# Mutating a minibinder against a Marinobacter thiol:disulfide interchange protein

The target is a thiol:disulfide interchange protein from Marinobacter, or possibly one domain of it. The binder is a helical protein of 93 residues.

Target sequence: MGIFRHLTTGLIAATIAFSASAQDQWEEGKHYQRLPSEVSASSAEGIEVAEVFWYGCGYCLEFEPHVQAWKENMGEDINFVYLPAPMNRAAAEHAKAFYAVEALDAREKTHDAFYQALAAERQDLSSASDLADFVAEYGVDREAFLKAFNGFGVKAQTQRAMSVLRGAQVRGTPTVLVAGKYRTSPSMAGGYEEALAVVDYLVEKERGEGAQ

Starting binder: MKKLLKELKEFKEDFEPFLEFLKKKTKDEEFIKKSKKLFKKQYDELEKNGGKISEEVYEETEDFIEELLKKVKGAEMFQFLFMPVYIAYEENR

Co-folded model of the target and the binder:
Amino acid sequence: MGIFRHLTTGLIAATIAFSASAQDQWEEGKHYQRLPSEVSASSAEGIEVAEVFWYGCGYCLEFEPHVQAWKENMGEDINFVYLPAPMNRAAAEHAKAFYAVEALDAREKTHDAFYQALAAERQDLSSASDLADFVAEYGVDREAFLKAFNGFGVKAQTQRAMSVLRGAQVRGTPTVLVAGKYRTSPSMAGGYEEALAVVDYLVEKERGEGAQ
Amino acid sequence: MKKLLKELKEFKEDFEPFLEFLKKKTKDEEFIKKSKKLFKKQYDELEKNGGKISEEVYEETEDFIEELLKKVKGAEMFQFLFMPVYIAYEENR
Repeated sequence: MGIFRHLTTGLIAATIAFSASAQDQWEEGKHYQRLPSEVSASSAEGIEVAEVFWYGCGYCLEFEPHVQAWKENMGEDINFVYLPAPMNRAAAEHAKAFYAVEALDAREKTHDAFYQALAAERQDLSSASDLADFVAEYGVDREAFLKAFNGFGVKAQTQRAMSVLRGAQVRGTPTVLVAGKYRTSPSMAGGYEEALAVVDYLVEKERGEGAQ
Repeated sequence: MKKLLKELKEFKEDFEPFLEFLKKKTKDEEFIKKSKKLFKKQYDELEKNGGKISEEVYEETEDFIEELLKKVKGAEMFQFLFMPVYIAYEENR
């Protein structure tokens, strides 16, 4: 009856062929870009994956089902963040609306509705009053929305979103920021699924750095 | 100062493809001329004023974006083009 080390097992099959294949495919400067300096869209823990979007963006609307499917299978170590792009006055009002409904725990009720109204139907919803009337159709209290929309918290979140966009050199939507260090997009990656494969690759890259 | 000059160069480089896009998508020569004139105002103010923009040029820019998106199909791919103007105004008011 020999003494044996219970810890000597399980080192052999750890090599993952699928990760090598994915890494060979995705090139810095082509499918993704390292940012000039790190940014942060959120103070939460985990590997940050931030989707830069605008509710008036048709490509963002098309990307949505791919993002939602990806989120269902993302790791618990991922902090997914929606980052509305306030790149002009109308888009800034839409970003404030996003943060206002998020503050009211109403993002799930309104997220698709905003995309359908603004990107698909091209409704002109950019005033606080029009946006308040709109979200009321989806069960969001009009006066609570206006209070949040005009509040300091929503203003600060929108200003932070602009700062992140600038620091990340975002030039279009949809864009995905990974770990505050990289950006990619469907156009850079060559498609919606390709963009999310690049995101997975960059998440794995960040996990490797965190293990050290 | 070097950062501003780089940002201005990038802004000008981004405008060139947009101008070519407009020429393909519309025959409204006055709208194309308006676009070029507005860009010159934006560029000159950002350069002259160290990255600041007047309220007058800011409002003209926002009005132009509204008109562009209503008038020209596919223009949404250029929605970030004037972000340097928006940032310059919002950061200095």

The target's site combines nonpolar side chains (Trp54, Met87, Met162, Leu165 and Val170) with three arginines (Arg89, Arg166 and Arg171). Binder helix 4 lies against the nonpolar surface, while acidic residues from helices 1, 3 and 4 pair with the arginines.

All structures and effects on binding described here are computed, not measured. Each round mutates the best design so far and is compared with it.

## Round 1: E91Y

E91Y is predicted to bind far more weakly than the starting design. Glu91, on binder helix 4, forms a salt bridge with target Arg166, which neutral tyrosine cannot reproduce. The mutant has no reliably modelled position on the target and is dropped.

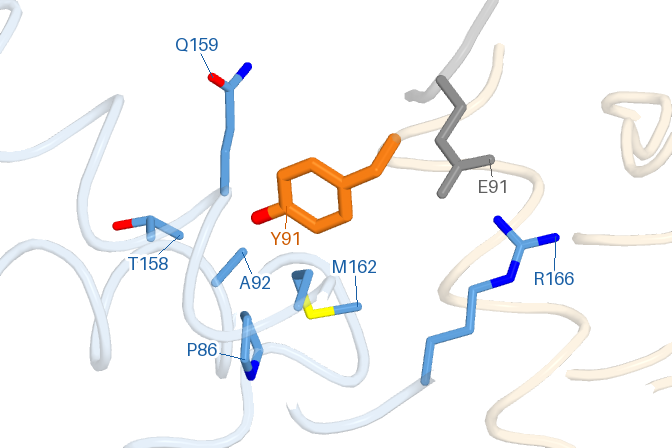
E91Y near target Met162 and Arg166, with the old side chain in gray, the new one in orange and target residues in blue. Here and below, any dashes link polar atoms that lie close in one sampled model; the discussion ignores those that don't recur across predictions.

## Round 2: E62M and F80V

The computed effect of E62M with F80V is strongly unfavorable. Glu62, on binder helix 3, hydrogen-bonds to the backbone of target Arg89. Phe80, on helix 4, rests against target Ala85, Met87, Leu165 and the loop from Val170 to Thr173. The mutant's placement is uncertain, and this round cannot apportion the loss.

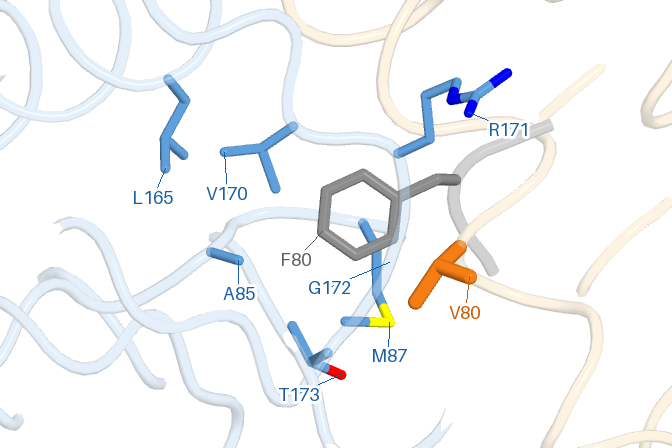
F80V with target Ala85, Met87, Leu165 and Val170 to Thr173.

## Round 3: E62M

With E62M alone, the binder is expected to bind worse. Methionine touches target Asn88 and Arg89 but cannot keep the backbone hydrogen bond, a plausible cause. Binder Asp63 and Glu66 gain salt bridges to Arg89, while binder Glu10 loses its bridge to target Arg171 and some helix 4 contacts lapse. The starting design stays.

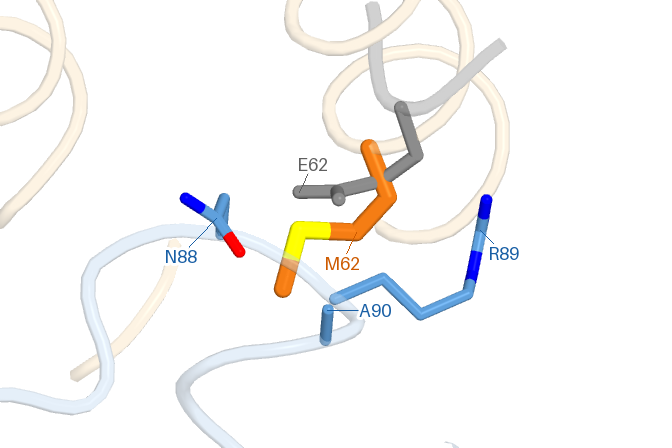
E62M beside target Asn88, Arg89 and Ala90.

## Round 4: E76D, M83F and Y86H

Together, E76D, M83F and Y86H give stronger predicted binding. All lie on binder helix 4. Where Met83 touches only target Met87, Phe83 also reaches Met162 and Leu165, nonpolar partners suited to its ring. His86 gives up tyrosine's contacts with target Arg89 and Met162, keeps Met87 and Asn88, and hydrogen-bonds to the Pro86 backbone. Glu76 only grazes target Arg122, and Asp76 has no stable partner. Binder Glu90 newly meets Met162.

No mutation can be credited individually, and all three carry forward in the best design so far.

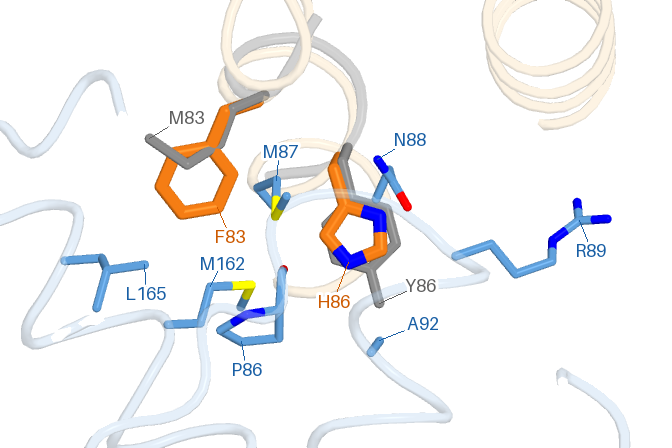
Y86H and M83F with target Pro86, Met87, Asn88, Met162 and Leu165.

## Round 5: F80V

F80V has a strongly unfavorable predicted effect, and no dependable complex emerges. Valine is nonpolar but probably too short to span target Met87, Leu165 and the Val170 to Thr173 loop as the ring does. The binder keeps Phe80.

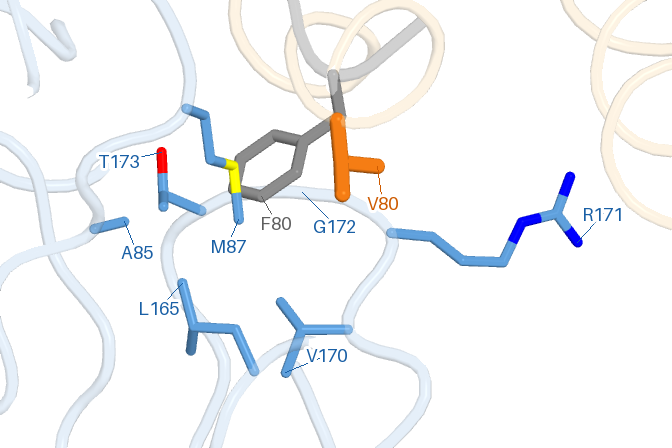
F80V among target Met87, Leu165 and Val170 to Thr173.

## Round 6: E91W

As for E91W, the modelled binder ends up binding worse. Tryptophan lies against target Met162 and Ser163, but this apparently does not repay the lost salt bridge to Arg166. The mutation is dropped.

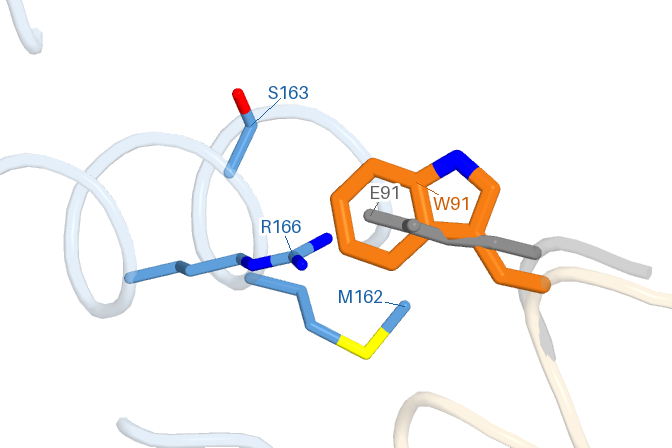
E91W with target Met162, Ser163 and Arg166.

## Round 7: F83K

Against the best design so far, F83K is predicted to be far weaker. Lysine still touches target Met87 and hydrogen-bonds to the Val170 backbone, but loses Met162 and Leu165. Placing a positive charge on this nonpolar patch, near target Arg166, is probably costly. New contacts from binder Glu62, Asp76 and Phe80 do not compensate, and Phe83 stays.

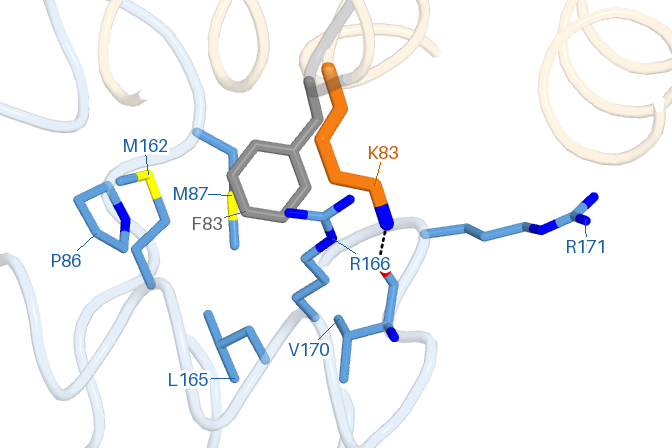
F83K with target Met87, Met162, Leu165, Arg166 and Val170.

## Round 8: E59M, E62K and F80E

The combination of E59M, E62K and F80E is computed to be highly unfavorable, leaving the binder's position unresolved. It removes the salt bridge from binder Glu59 to target Arg89, puts a positive charge beside that arginine, and replaces the Phe80 ring with an acid. Any of these could contribute, and none is kept.

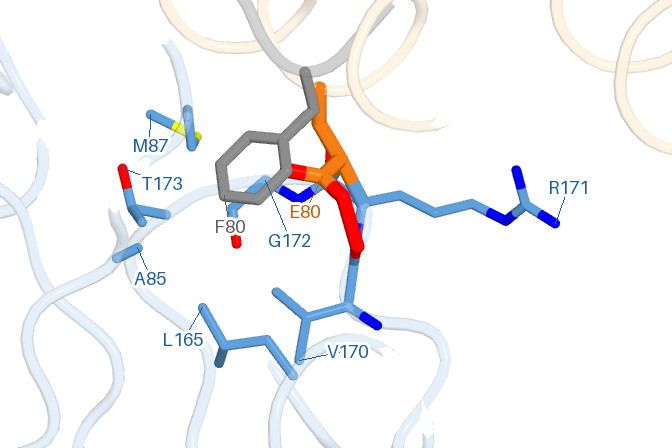
F80E with target Met87, Leu165 and Val170 to Thr173.

## Round 9: E90D

E90D leaves the binder with much worse predicted binding. On helix 4, Asp90 touches target Met162 just as Glu90 does. Binder Ile87 loses its contact with Met162, while helix 3 gains contacts with target Asn88 and Arg89. These shifts do not explain so large a loss. Glu90 stays.

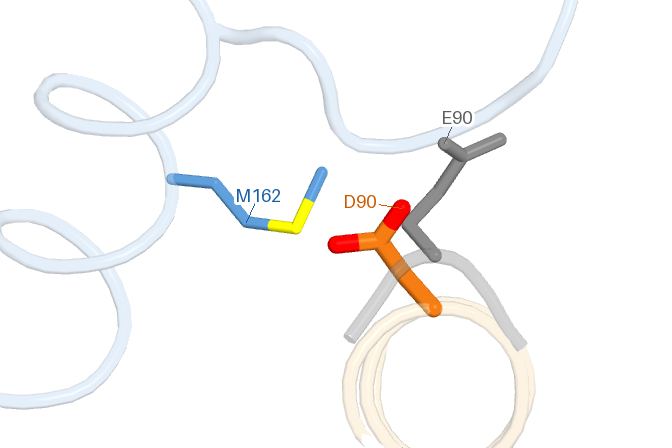
E90D beside target Met162.

## Round 10: E91Y

On the round 4 design, E91Y gives weaker predicted binding. Tyrosine now settles against target Gln159 and Met162, but the Arg166 salt bridge is gone and binder Glu90 no longer touches Met162. As with tryptophan, a ring seems a poor trade for the charge pair, so Glu91 stays.

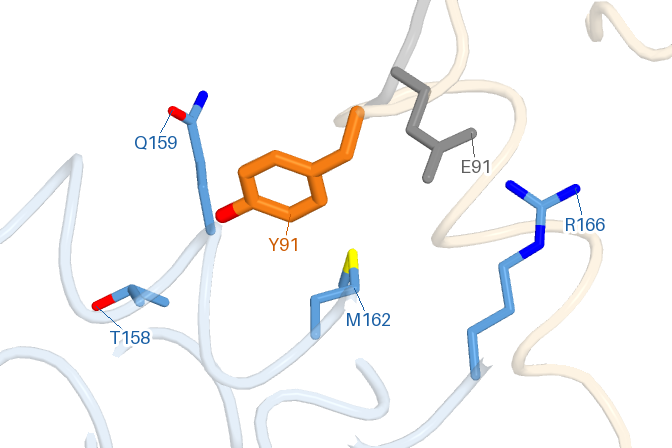
E91Y with target Thr158, Gln159, Met162 and Arg166.

## Round 11: F80N

The predicted effect of F80N is strongly unfavorable, with no trustworthy binding arrangement. Small, polar asparagine is unlikely to cover target Met87, Leu165 and Val170. Together with the valine result, this suggests that binder position 80 needs a large nonpolar side chain.

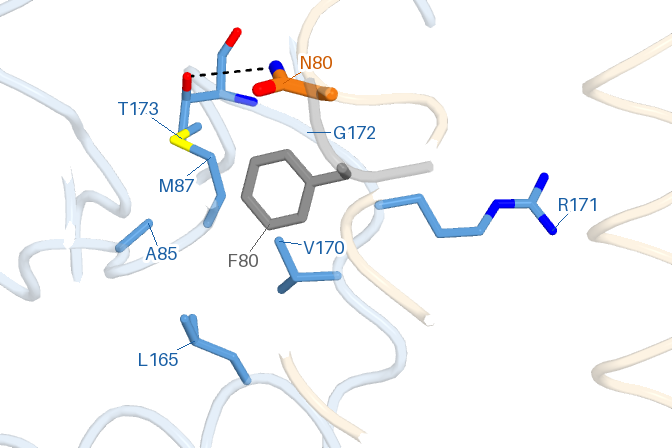
F80N with target Ala85, Met87, Leu165 and Val170 to Thr173.

## Round 12: E59Q and E91W

With E59Q and E91W, the binder is expected to bind far worse, and its placement is uncertain. The pair removes the acids that bridge to target Arg89 and Arg166. E91W alone costs less on this same design, suggesting that the charge at binder position 59 also matters. Both mutations are dropped.

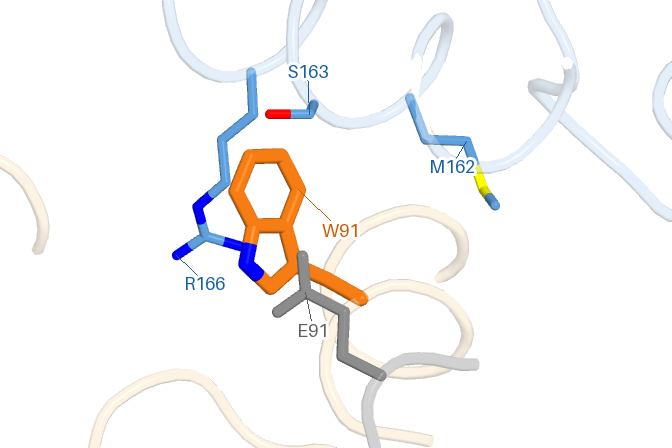
E91W near target Met162, Ser163 and Arg166.

## Round 13: E62Q and E66K

Compared with the best design so far, E62Q with E66K is predicted to bind more strongly. Both lie on binder helix 3. Gln62, unlike methionine, preserves the hydrogen bond to the target's Arg89 backbone. Glu66 has no stable partner, whereas Lys66 forms a salt bridge with target Asp124, and binder Ile65 now meets target Asn88. The new charge pair is a plausible cause, but neither mutation is tested alone. Both carry forward.

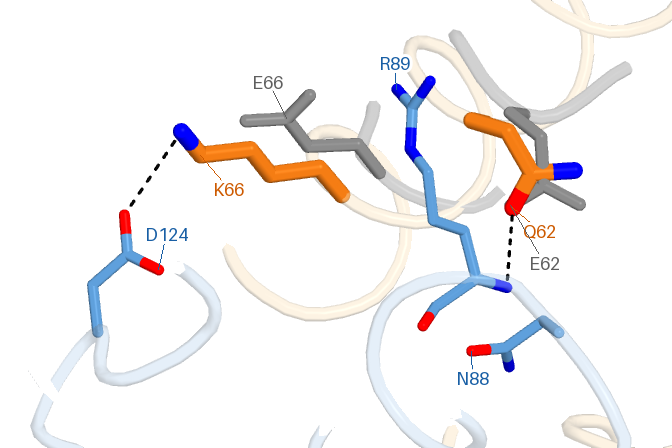
E62Q and E66K with target Asn88, Arg89 and Asp124.

## Round 14: E59D

The computed effect of E59D is essentially null. The shorter aspartate still forms the salt bridge with target Arg89, suggesting that charge matters more than length here. The binder retains Glu59.

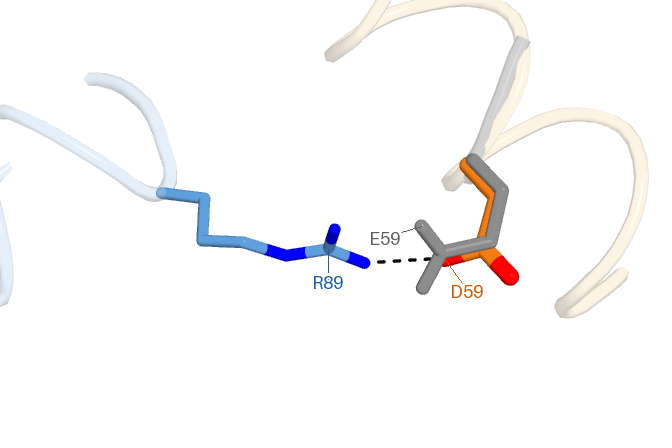
E59D beside target Arg89.

## Round 15: Q79M

As for Q79M, the binder ends up with better predicted binding. On helix 4, methionine keeps glutamine's contacts with target Trp54 and Met87 and gives up a hydrogen bond to Thr173. A nonpolar side chain probably suits those two neighbors better. Binder Asp76 also gains a hydrogen bond to the target's Gly58 backbone, and binder Phe80 reaches target Ala85. The mutation is kept.

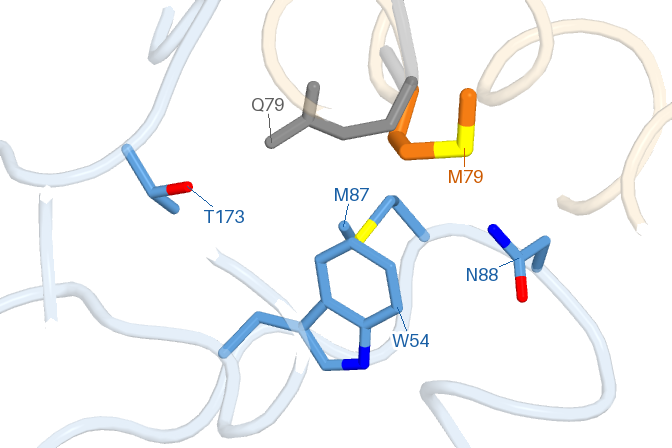
Q79M with target Trp54, Met87, Asn88 and Thr173.

## The resulting design

The best design overall carries E62Q, E66K, E76D, Q79M, M83F and Y86H. It is predicted to bind far better than the starting design, and its interface is modelled with confidence.

Final binder: MKKLLKELKEFKEDFEPFLEFLKKKTKDEEFIKKSKKLFKKQYDELEKNGGKISEEVYEETQDFIKELLKKVKGADMFMFLFFPVHIAYEENR

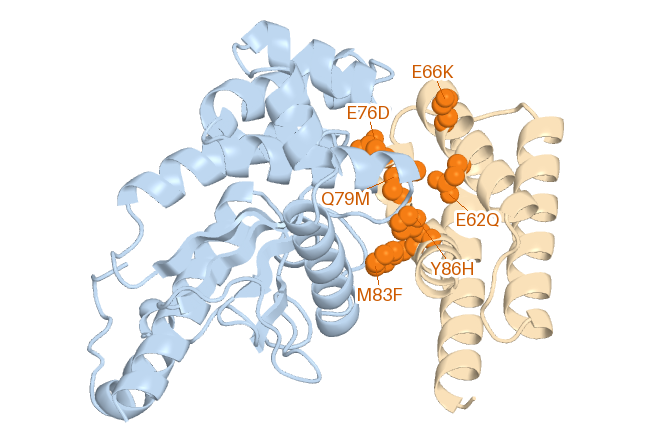
The final complex, with the target in pale blue, the binder in pale orange and side chains that differ from the start as orange spheres.

## What the predictions favor

The predictions favor a nonpolar center on binder helix 4. Phe80 covers target Met87, Leu165 and the Val170 to Thr173 loop, Phe83 spans Met87, Met162 and Leu165, and Met79 meets Trp54 and Met87. Beside them, His86 hydrogen-bonds to the target's Pro86 backbone, although its separate contribution is unknown.

Around this center, they favor matched charges and hydrogen bonds. Binder Glu91 pairs with target Arg166, and either acid at position 59 pairs with Arg89. Position 62 suits glutamate or glutamine, which can bond to the Arg89 backbone. In the final model, binder Lys66, Asp76 and Asp14 bridge to target Asp124, Arg122 and Arg171, respectively, though none is tested alone.

The changes to avoid in the binder, on these predictions, are small or polar residues at 80, lysine at 83, methionine at 62, aspartate at 90, and aromatic rings in place of Glu91.